Engineer: The target is a phosphohydrolase from Eubacteriales: MSPLNDPREALRRALQYDAGDPKRIQHLIMVYAFAEMIADGEHLPDAQRRVLLTAAALHDIGIHNAQLHYGSSAGKYQELEGPPVVCQLLADWPKDFVEEVCDLVARHHTYTGVDRLTLRILIEADFLVNAYEEGLSEEAVQAGREKLFTTATGKRLLQMLYAV

The starting design is an 81-residue minibinder: MKKISSKEYEKIVKKAVENNDEATFYALAKLMVRAMLEYGKEGIEIFYSFVEWVRENKGKEVEGLTPEELEEYFEEFMESQ

The predicted pose of the binder on its target:
């Protein structure tokens, strides 16, 4: 029996949901790993860590429906379409936990008004992967650092990976 | 040194998903991130070289290894470079 609120179970379900899309699968696994590293480096309490890593596993889950319903997978459409899929995939999980996860998924492309460490870490982890995948210039990485990063751990990882 | 392509790595990930091998998946992702931390952008290429090194030197596929074997083999690979 898998324990409820286990981020690794959420990861398993996300991998199955995205079956046949290896690039998307690789992206979410790397975001999950970076989120875990930043959370540990920032000493995130276990309850928040579970919410964060579950959200990391599921943060892109709305991409297909965004493309289907809006003709675009742009961040604002992903944020609209993600939470219903999260609720569907985690229908057997405690509602309060799922609501916290949905809130992170709904806001992971909204870079203003970031009011909690879990959301900050998710944004940072996603950028660490996106910068690699998109081949961002040193200048673009530096701008992203200034705009998005506040955790010491996330900044150290960005510096080590991109020399900024 | 020989390395796998990113397309080959995508197939490895797909196969591990189909086999429901969560522990190995997670270990592979962490090892790739560790390589990135140690070697910067080149770390991904080093990780891909490691995958090929396991094939050539152990006669195994990384998706068939335990997390402990992955760690042990990666340390051996790095020492041989």
């Amino acid at each position: 029996m898998s324990p409820l609120n286990d981020p690794r179970e959420a990861l398993r379900r996300a991998l199955q949901y995205d079956a046949g899309d290896p690039k998307r699968i690789q992206h979410l696994i790397m975001v999950y790993a970076f989120a875990e590293m930043i959370a540990d480096g920032e000493h995130l309490p276990d309850a928040q860590r579970r919410v964060l890593l579950t959200a990391a596993a599921l943060h892109d889950i709305g991409i297909h429906n965004a493309q289907l319903h809006y003709g675009s997978s742009a961040g604002k459409y992903q944020e609209l379409e993600g939470p219903p899929v999260v609720c569907q995939l985690l229908a057997d999980w405690p509602k309060d936990f799922v609501e916290e996860v949905c809130d992170l998924v709904a806001r992971h492309h909204t870079y203003t008004g970031v009011d909690r460490l879990t959301l900050r870490i998710l944004i940072e982890a996603d950028f660490l992967v996106n910068a690699y995948e998109e081949g961002l210039s040193e200048e673009a990485v530096q701008a992203g650092r200034e705009k998005l990063f506040t955790t010491a751990t996330g900044k150290r990882l960005l510096q080590m990976l991109y020399a900024v | 040194m020989k390395k796998i392509s990113s397309k080959e790595y995508e197939k490895i990930v797909k196969k591990a998903v189909e086999n429901n091998d969560e522990a190995t998946f997670y270990a592979l992702a962490k090892l790739m991130v560790r390589a990135m931390l140690e070697y910067g952008k080149e770390g991904i290429e080093i990780f891909y070289s490691f995958v090929e090194w396991v094939r050539e030197n152990k006669g195994k596929e990384v998706e068939g290894l335990t997390p402990e074997e992955l760690e042990e083999y990666f340390e051996e690979f790095m020492e041989s470079q």

How does it sit?

Analyst: It has no reliable placement on the target. All structures here are computed, and each effect reflects a prediction model's rating of the interface rather than a measurement.

Engineer: What do the binder mutations Ala29Gly, in helix 2, and Lys41Arg, in a loop, do?

Analyst: Neither old residue has contacts we can assign. The pair is predicted to be very helpful and becomes the best design so far. Arg41 packs against target Tyr162 and makes hydrogen bonds, through backbone atoms, with target Tyr132 and Leu136. Gly29 just grazes target Ile29. Arginine may anchor the loop while glycine makes room, but their contributions can't be separated.

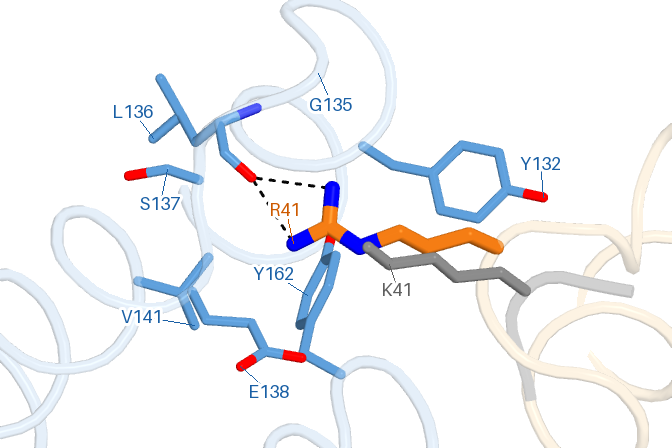
Lys41Arg, with the old side chain gray, the new one orange, and target residues including Tyr132, Leu136 and Tyr162 blue. Here and below, any dashes link polar atoms that lie close in one sampled model; some don't hold up in repeat predictions, and the text doesn't count them.

Engineer: Building on that, what about Val17Leu and Arg41Lys?

Analyst: Val17, in helix 1, touches target Ala19 and has a backbone hydrogen bond to Gln16; Arg41 has the contacts just described. This mutant is predicted to be very harmful. The pose shifts, Leu17 meets target Arg8 and Arg12, and Lys41 keeps only the bond to target Tyr132. Lysine may be a poor substitute for arginine's broad, flat hydrogen-bonding group.

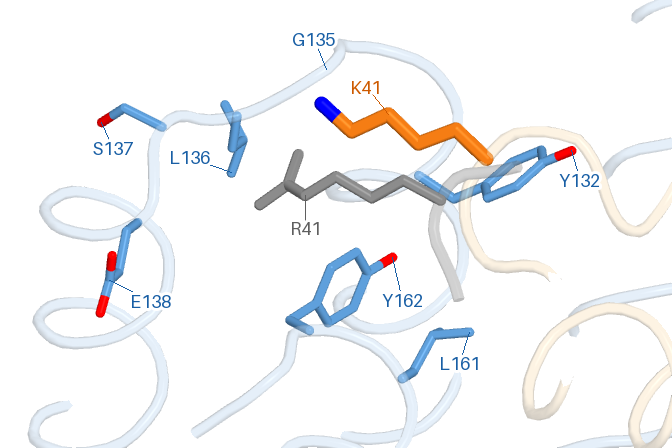
Arg41Lys beside target Tyr132, Leu136 and Tyr162.

Engineer: And Leu37Val with Gly40Leu?

Analyst: Leu37, in helix 2, rests on a hydrophobic patch of target Phe34, Met37, Leu157 and Met160. Loop residue Gly40 has a backbone hydrogen bond to target Tyr132. The changes are predicted to be severely harmful, leaving no dependable pose. Valine may be too short, or the loop may need glycine's flexibility.

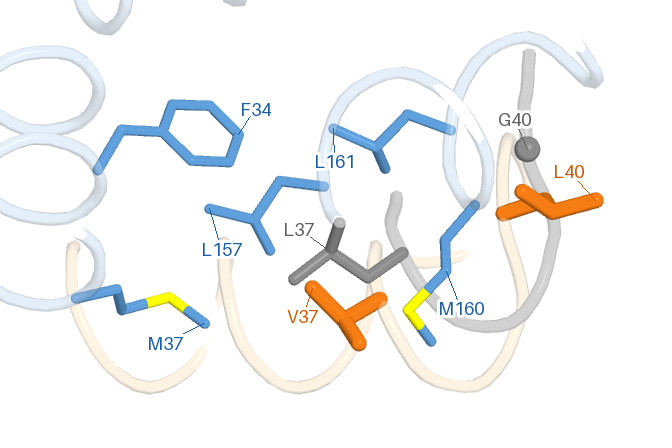
Leu37Val and Gly40Leu, with target Phe34, Met37 and Leu157.

Engineer: How do Tyr26Asp and Leu37Met fare?

Analyst: Tyr26, in helix 2, contacts target Arg8, Leu11 and Tyr32 and hydrogen-bonds to Glu36; Leu37 covers the hydrophobic patch. Replacing both is predicted to be very harmful. In a shifted pose, Asp26 lies near target Glu36, probably repelling it. Met37 touches target Leu157, Met160 and Leu161 but misses Phe34.

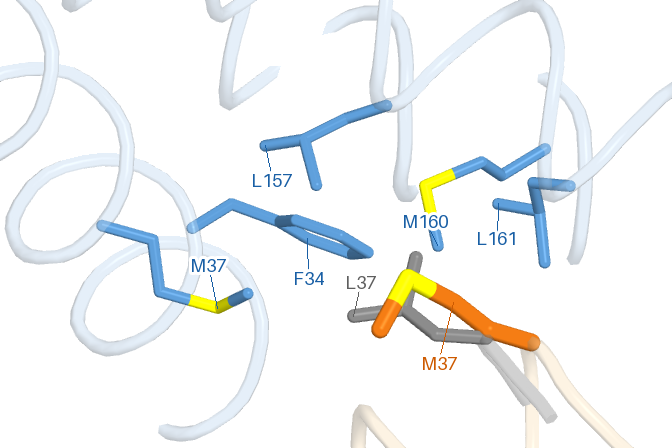
Leu37Met with target Phe34, Leu157, Met160 and Leu161.

Engineer: What about Glu10Tyr and Asn20Tyr?

Analyst: Glu10, in helix 1, lies against target Pro22 and Lys23, while loop residue Asn20 hydrogen-bonds to target Gln16. This is predicted to be highly harmful. Placement becomes uncertain, so contacts offer no explanation, though bulky rings may suit these polar sites poorly.

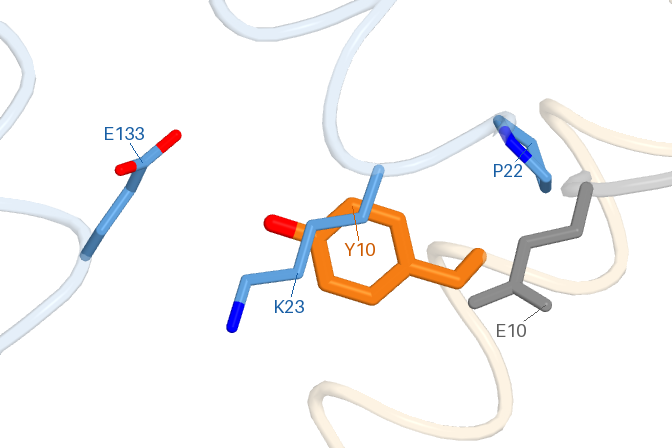
Glu10Tyr with target Pro22, Lys23 and Glu133.

Engineer: And Lys14Gly with Leu37Glu?

Analyst: Lys14, in helix 1, touches target Pro22, and Leu37 occupies the hydrophobic patch. The mutant is predicted to be very harmful. Gly14 has no lasting contact, and binder Ile44 loses its bond to target Tyr132. Glu37 touches target Met160 and forms a salt bridge with Arg156, apparently too little to offset the lost packing. Glycine may also loosen the helix.

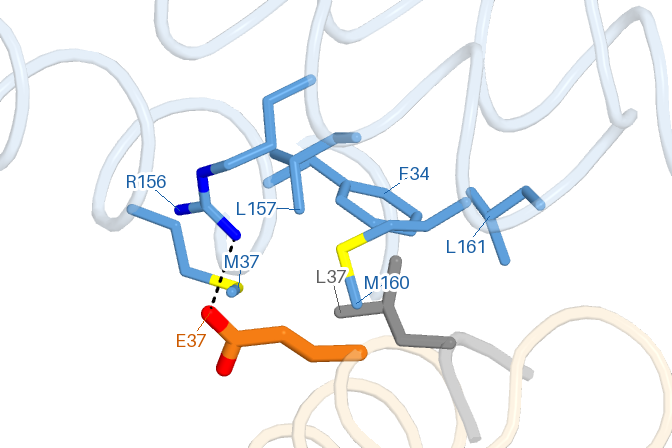
Leu37Glu with target Phe34, Arg156 and Met160.

Engineer: What happens with Met36Ile and Arg41Glu?

Analyst: Met36, in helix 2, nestles among target Met30, Phe34, Tyr132 and Leu161; Arg41 engages target Tyr132, Leu136 and Tyr162. Together the mutations are predicted to be severely harmful, and no clear pose emerges. A branched replacement for flexible methionine, or the charge reversal, could be responsible.

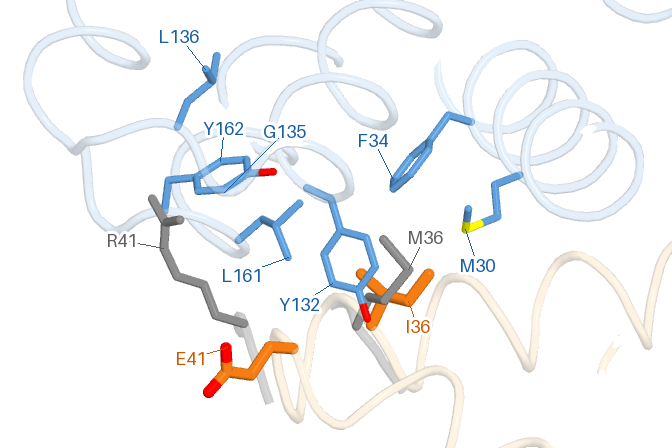
Met36Ile and Arg41Glu, with target Met30, Phe34, Tyr132 and Tyr162.

Engineer: How about Gly29Ser with Arg41Lys?

Analyst: Gly29 skims target Ile29, and Arg41 holds its site by target Tyr132. This pair is predicted to be very harmful, with no trustworthy placement. Serine may crowd a close approach. Every design with Lys41 fares far worse than the best design so far, which points toward arginine without isolating it.

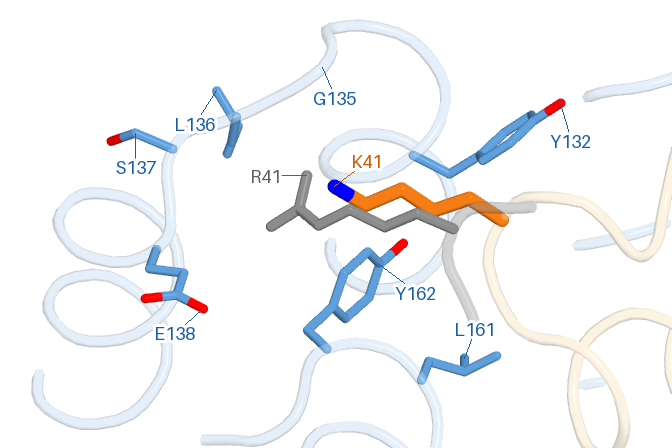
Arg41Lys with target Tyr132, Leu136 and Tyr162.

Engineer: And Lys14Arg with Lys30Leu?

Analyst: Lys14 contacts target Pro22, while Lys30, in helix 2, only brushes target Ala33. The combination is predicted to be highly harmful, and the pose becomes unreliable. Those sparse contacts don't explain so large an effect.

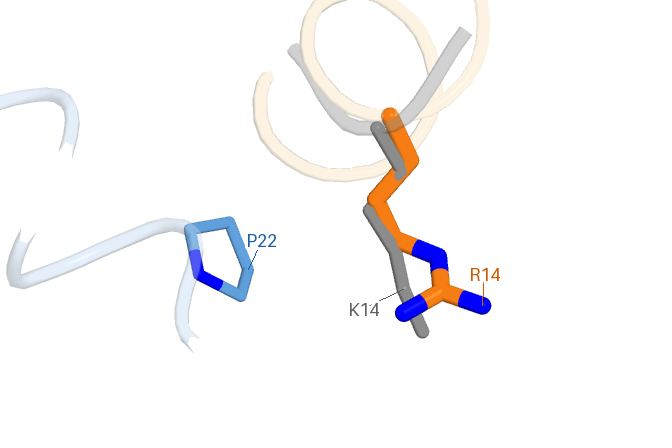
Lys14Arg near target Pro22, laid onto the earlier design's pose.

Engineer: What do Lys14Glu and Asn20Asp do?

Analyst: Lys14 rests on target Pro22, and Asn20 bonds to target Gln16. These mutations are predicted to be helpful, and both are carried forward. Glu14 still touches target Pro22. Asp20 keeps the hydrogen bond and adds packing and a salt bridge with target Arg12. That charge pairing is a plausible cause, although Glu14 may contribute.

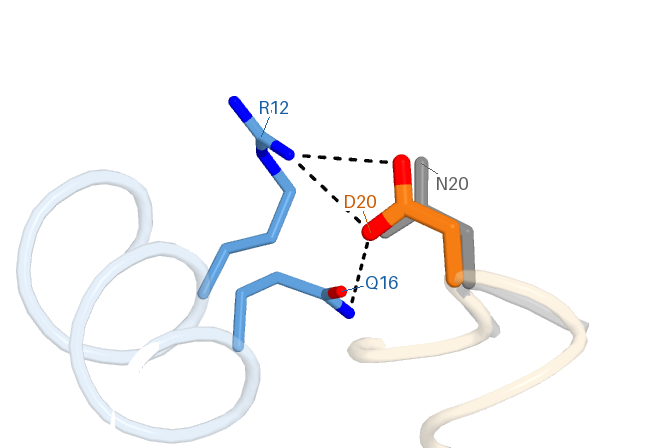
Asn20Asp with target Arg12 and Gln16.

Engineer: From there, what about Tyr9Phe and Glu14Lys?

Analyst: Tyr9, in helix 1, leans on target Gln26, and Glu14 on target Pro22. The mutant is predicted to be very harmful. Neither new residue keeps a steady contact, and binder Asp20 and Glu22 lose packing too. Lys14 is tolerated in an earlier design, so tyrosine's missing hydroxyl may matter.

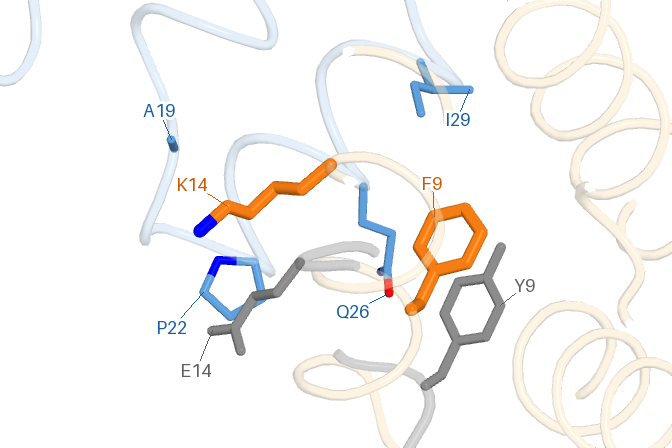
Tyr9Phe and Glu14Lys, with target Pro22 and Gln26.

Engineer: And Tyr26Val with Leu37Arg?

Analyst: Tyr26 spans target Arg8, Leu11, Tyr32 and Glu36, and Leu37 fills the hydrophobic patch. Changing them is predicted to be severely harmful, leaving placement unresolved. Valine probably lacks the ring's reach, while arginine brings charge to a greasy surface.

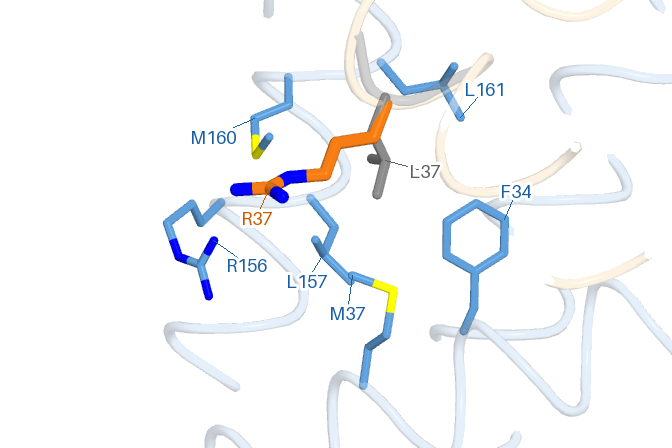
Leu37Arg, laid onto the earlier design's pose, with target Phe34, Arg156 and Leu157.

Engineer: How do Ala16Ile and Phe25Leu fare?

Analyst: Ala16, in helix 1, has no persistent target contact; Phe25, in helix 2, touches target Leu15, Ile25 and Ile29. The pair is predicted to be helpful and joins the best design so far. Ile16 also lacks steady contact, and Leu25 retains target Leu15 and Ile29. Binder Val13 gains target Gln26, but other packing is lost, so contacts don't readily explain the gain. The binder's helices may fit together better.

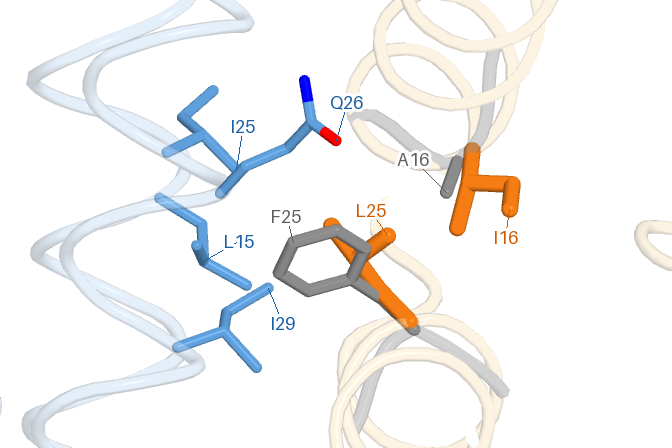
Phe25Leu and Ala16Ile, with target Leu15, Ile25 and Ile29.

Engineer: What about Val17Ala and Leu37Phe?

Analyst: Val17 meets target Gln16 and Ala19, and Leu37 sits on its patch. This mutant is predicted to be very harmful. Ala17 only grazes target Leu15 and Ile25. Phe37 keeps the patch and adds target Leu161, yet binder Glu10 loses its salt bridge to target Lys23. Alanine may leave a gap, or the ring may nudge the binder.

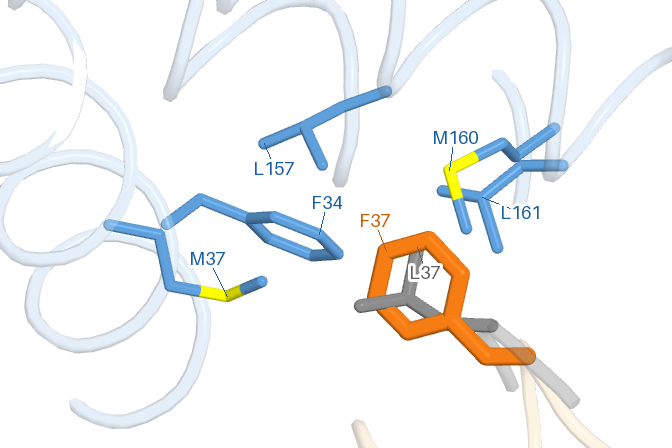
Leu37Phe with target Phe34, Met37 and Leu161.

Engineer: And Val13Lys with Met36Tyr?

Analyst: Val13, in helix 1, contacts target Pro22, Ile25 and Gln26; Met36 lies among target Met30, Phe34, Tyr132 and Leu161. The substitutions are predicted to be highly harmful, with no credible pose. Both sites may be too snug for larger, more polar residues.

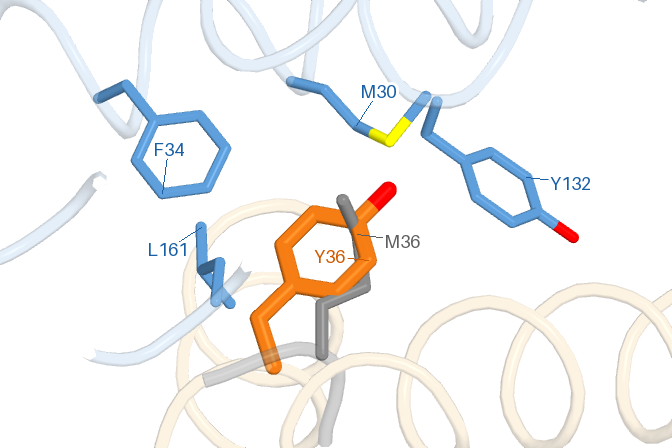
Met36Tyr with target Met30, Phe34, Tyr132 and Leu161.

Engineer: What do Met32Glu and Ile44Met do?

Analyst: Met32, in helix 2, touches target Met30. Ile44, in helix 3, has packing and a backbone hydrogen bond with target Tyr132. The pair is predicted to be harmless, changing little, and isn't kept. Met44 preserves both contacts, Glu32 hydrogen-bonds to target Gln26, and binder Tyr26 gains packing, perhaps balancing the lost methionine contact.

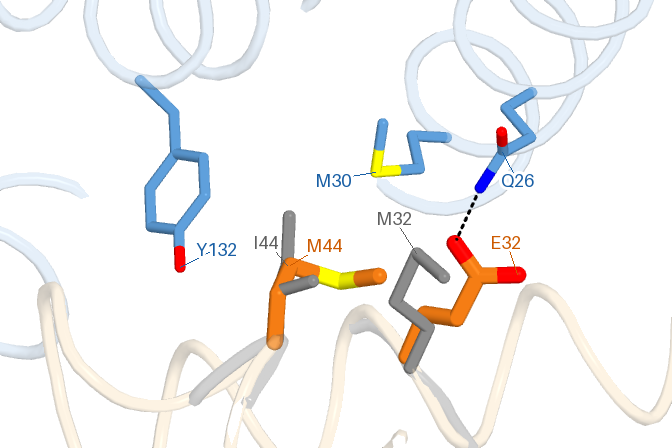
Ile44Met and Met32Glu, with target Gln26, Met30 and Tyr132.

Engineer: Which design is best overall?

Analyst: The one carrying Lys14Glu, Ala16Ile, Asn20Asp, Phe25Leu, Ala29Gly and Lys41Arg. Its predicted interface is confident and far better than the start's. Its sequence is: MKKISSKEYEKIVEKIVENDDEATLYALGKLMVRAMLEYGREGIEIFYSFVEWVRENKGKEVEGLTPEELEEYFEEFMESQ

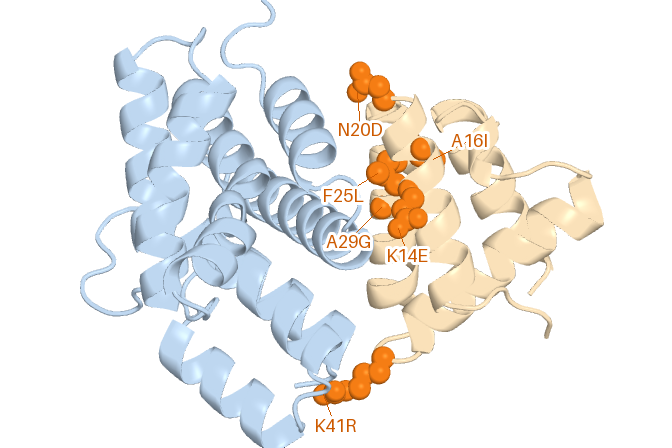
The final complex, target pale blue and binder pale orange, with side chains that differ from the start as orange spheres.

Engineer: What does this target want from a binder?

Analyst: Mutations come in pairs here, so individual preferences are inferred. The predictions favor a hydrophobic face on helix 2: Val33, Met36 and Leu37 around target Phe34, Leu25 against target Leu15 and Ile29, aromatic Tyr26 by target Tyr32, and tiny Gly29. On helix 1 they favor Tyr9 and compact Val13 and Val17, and in the loop, Gly40 and Arg41 beside target Tyr132. Acidic Glu10, Asp20 and Glu22 pair with target Lys23, Arg12 and Arg8, respectively.

Binder positions 32 and 44 show some tolerance. The predictions argue against replacing Leu37 or Arg41, even with similar residues, shrinking Tyr26, or putting bulky side chains at binder positions 10, 13, 20 and 40.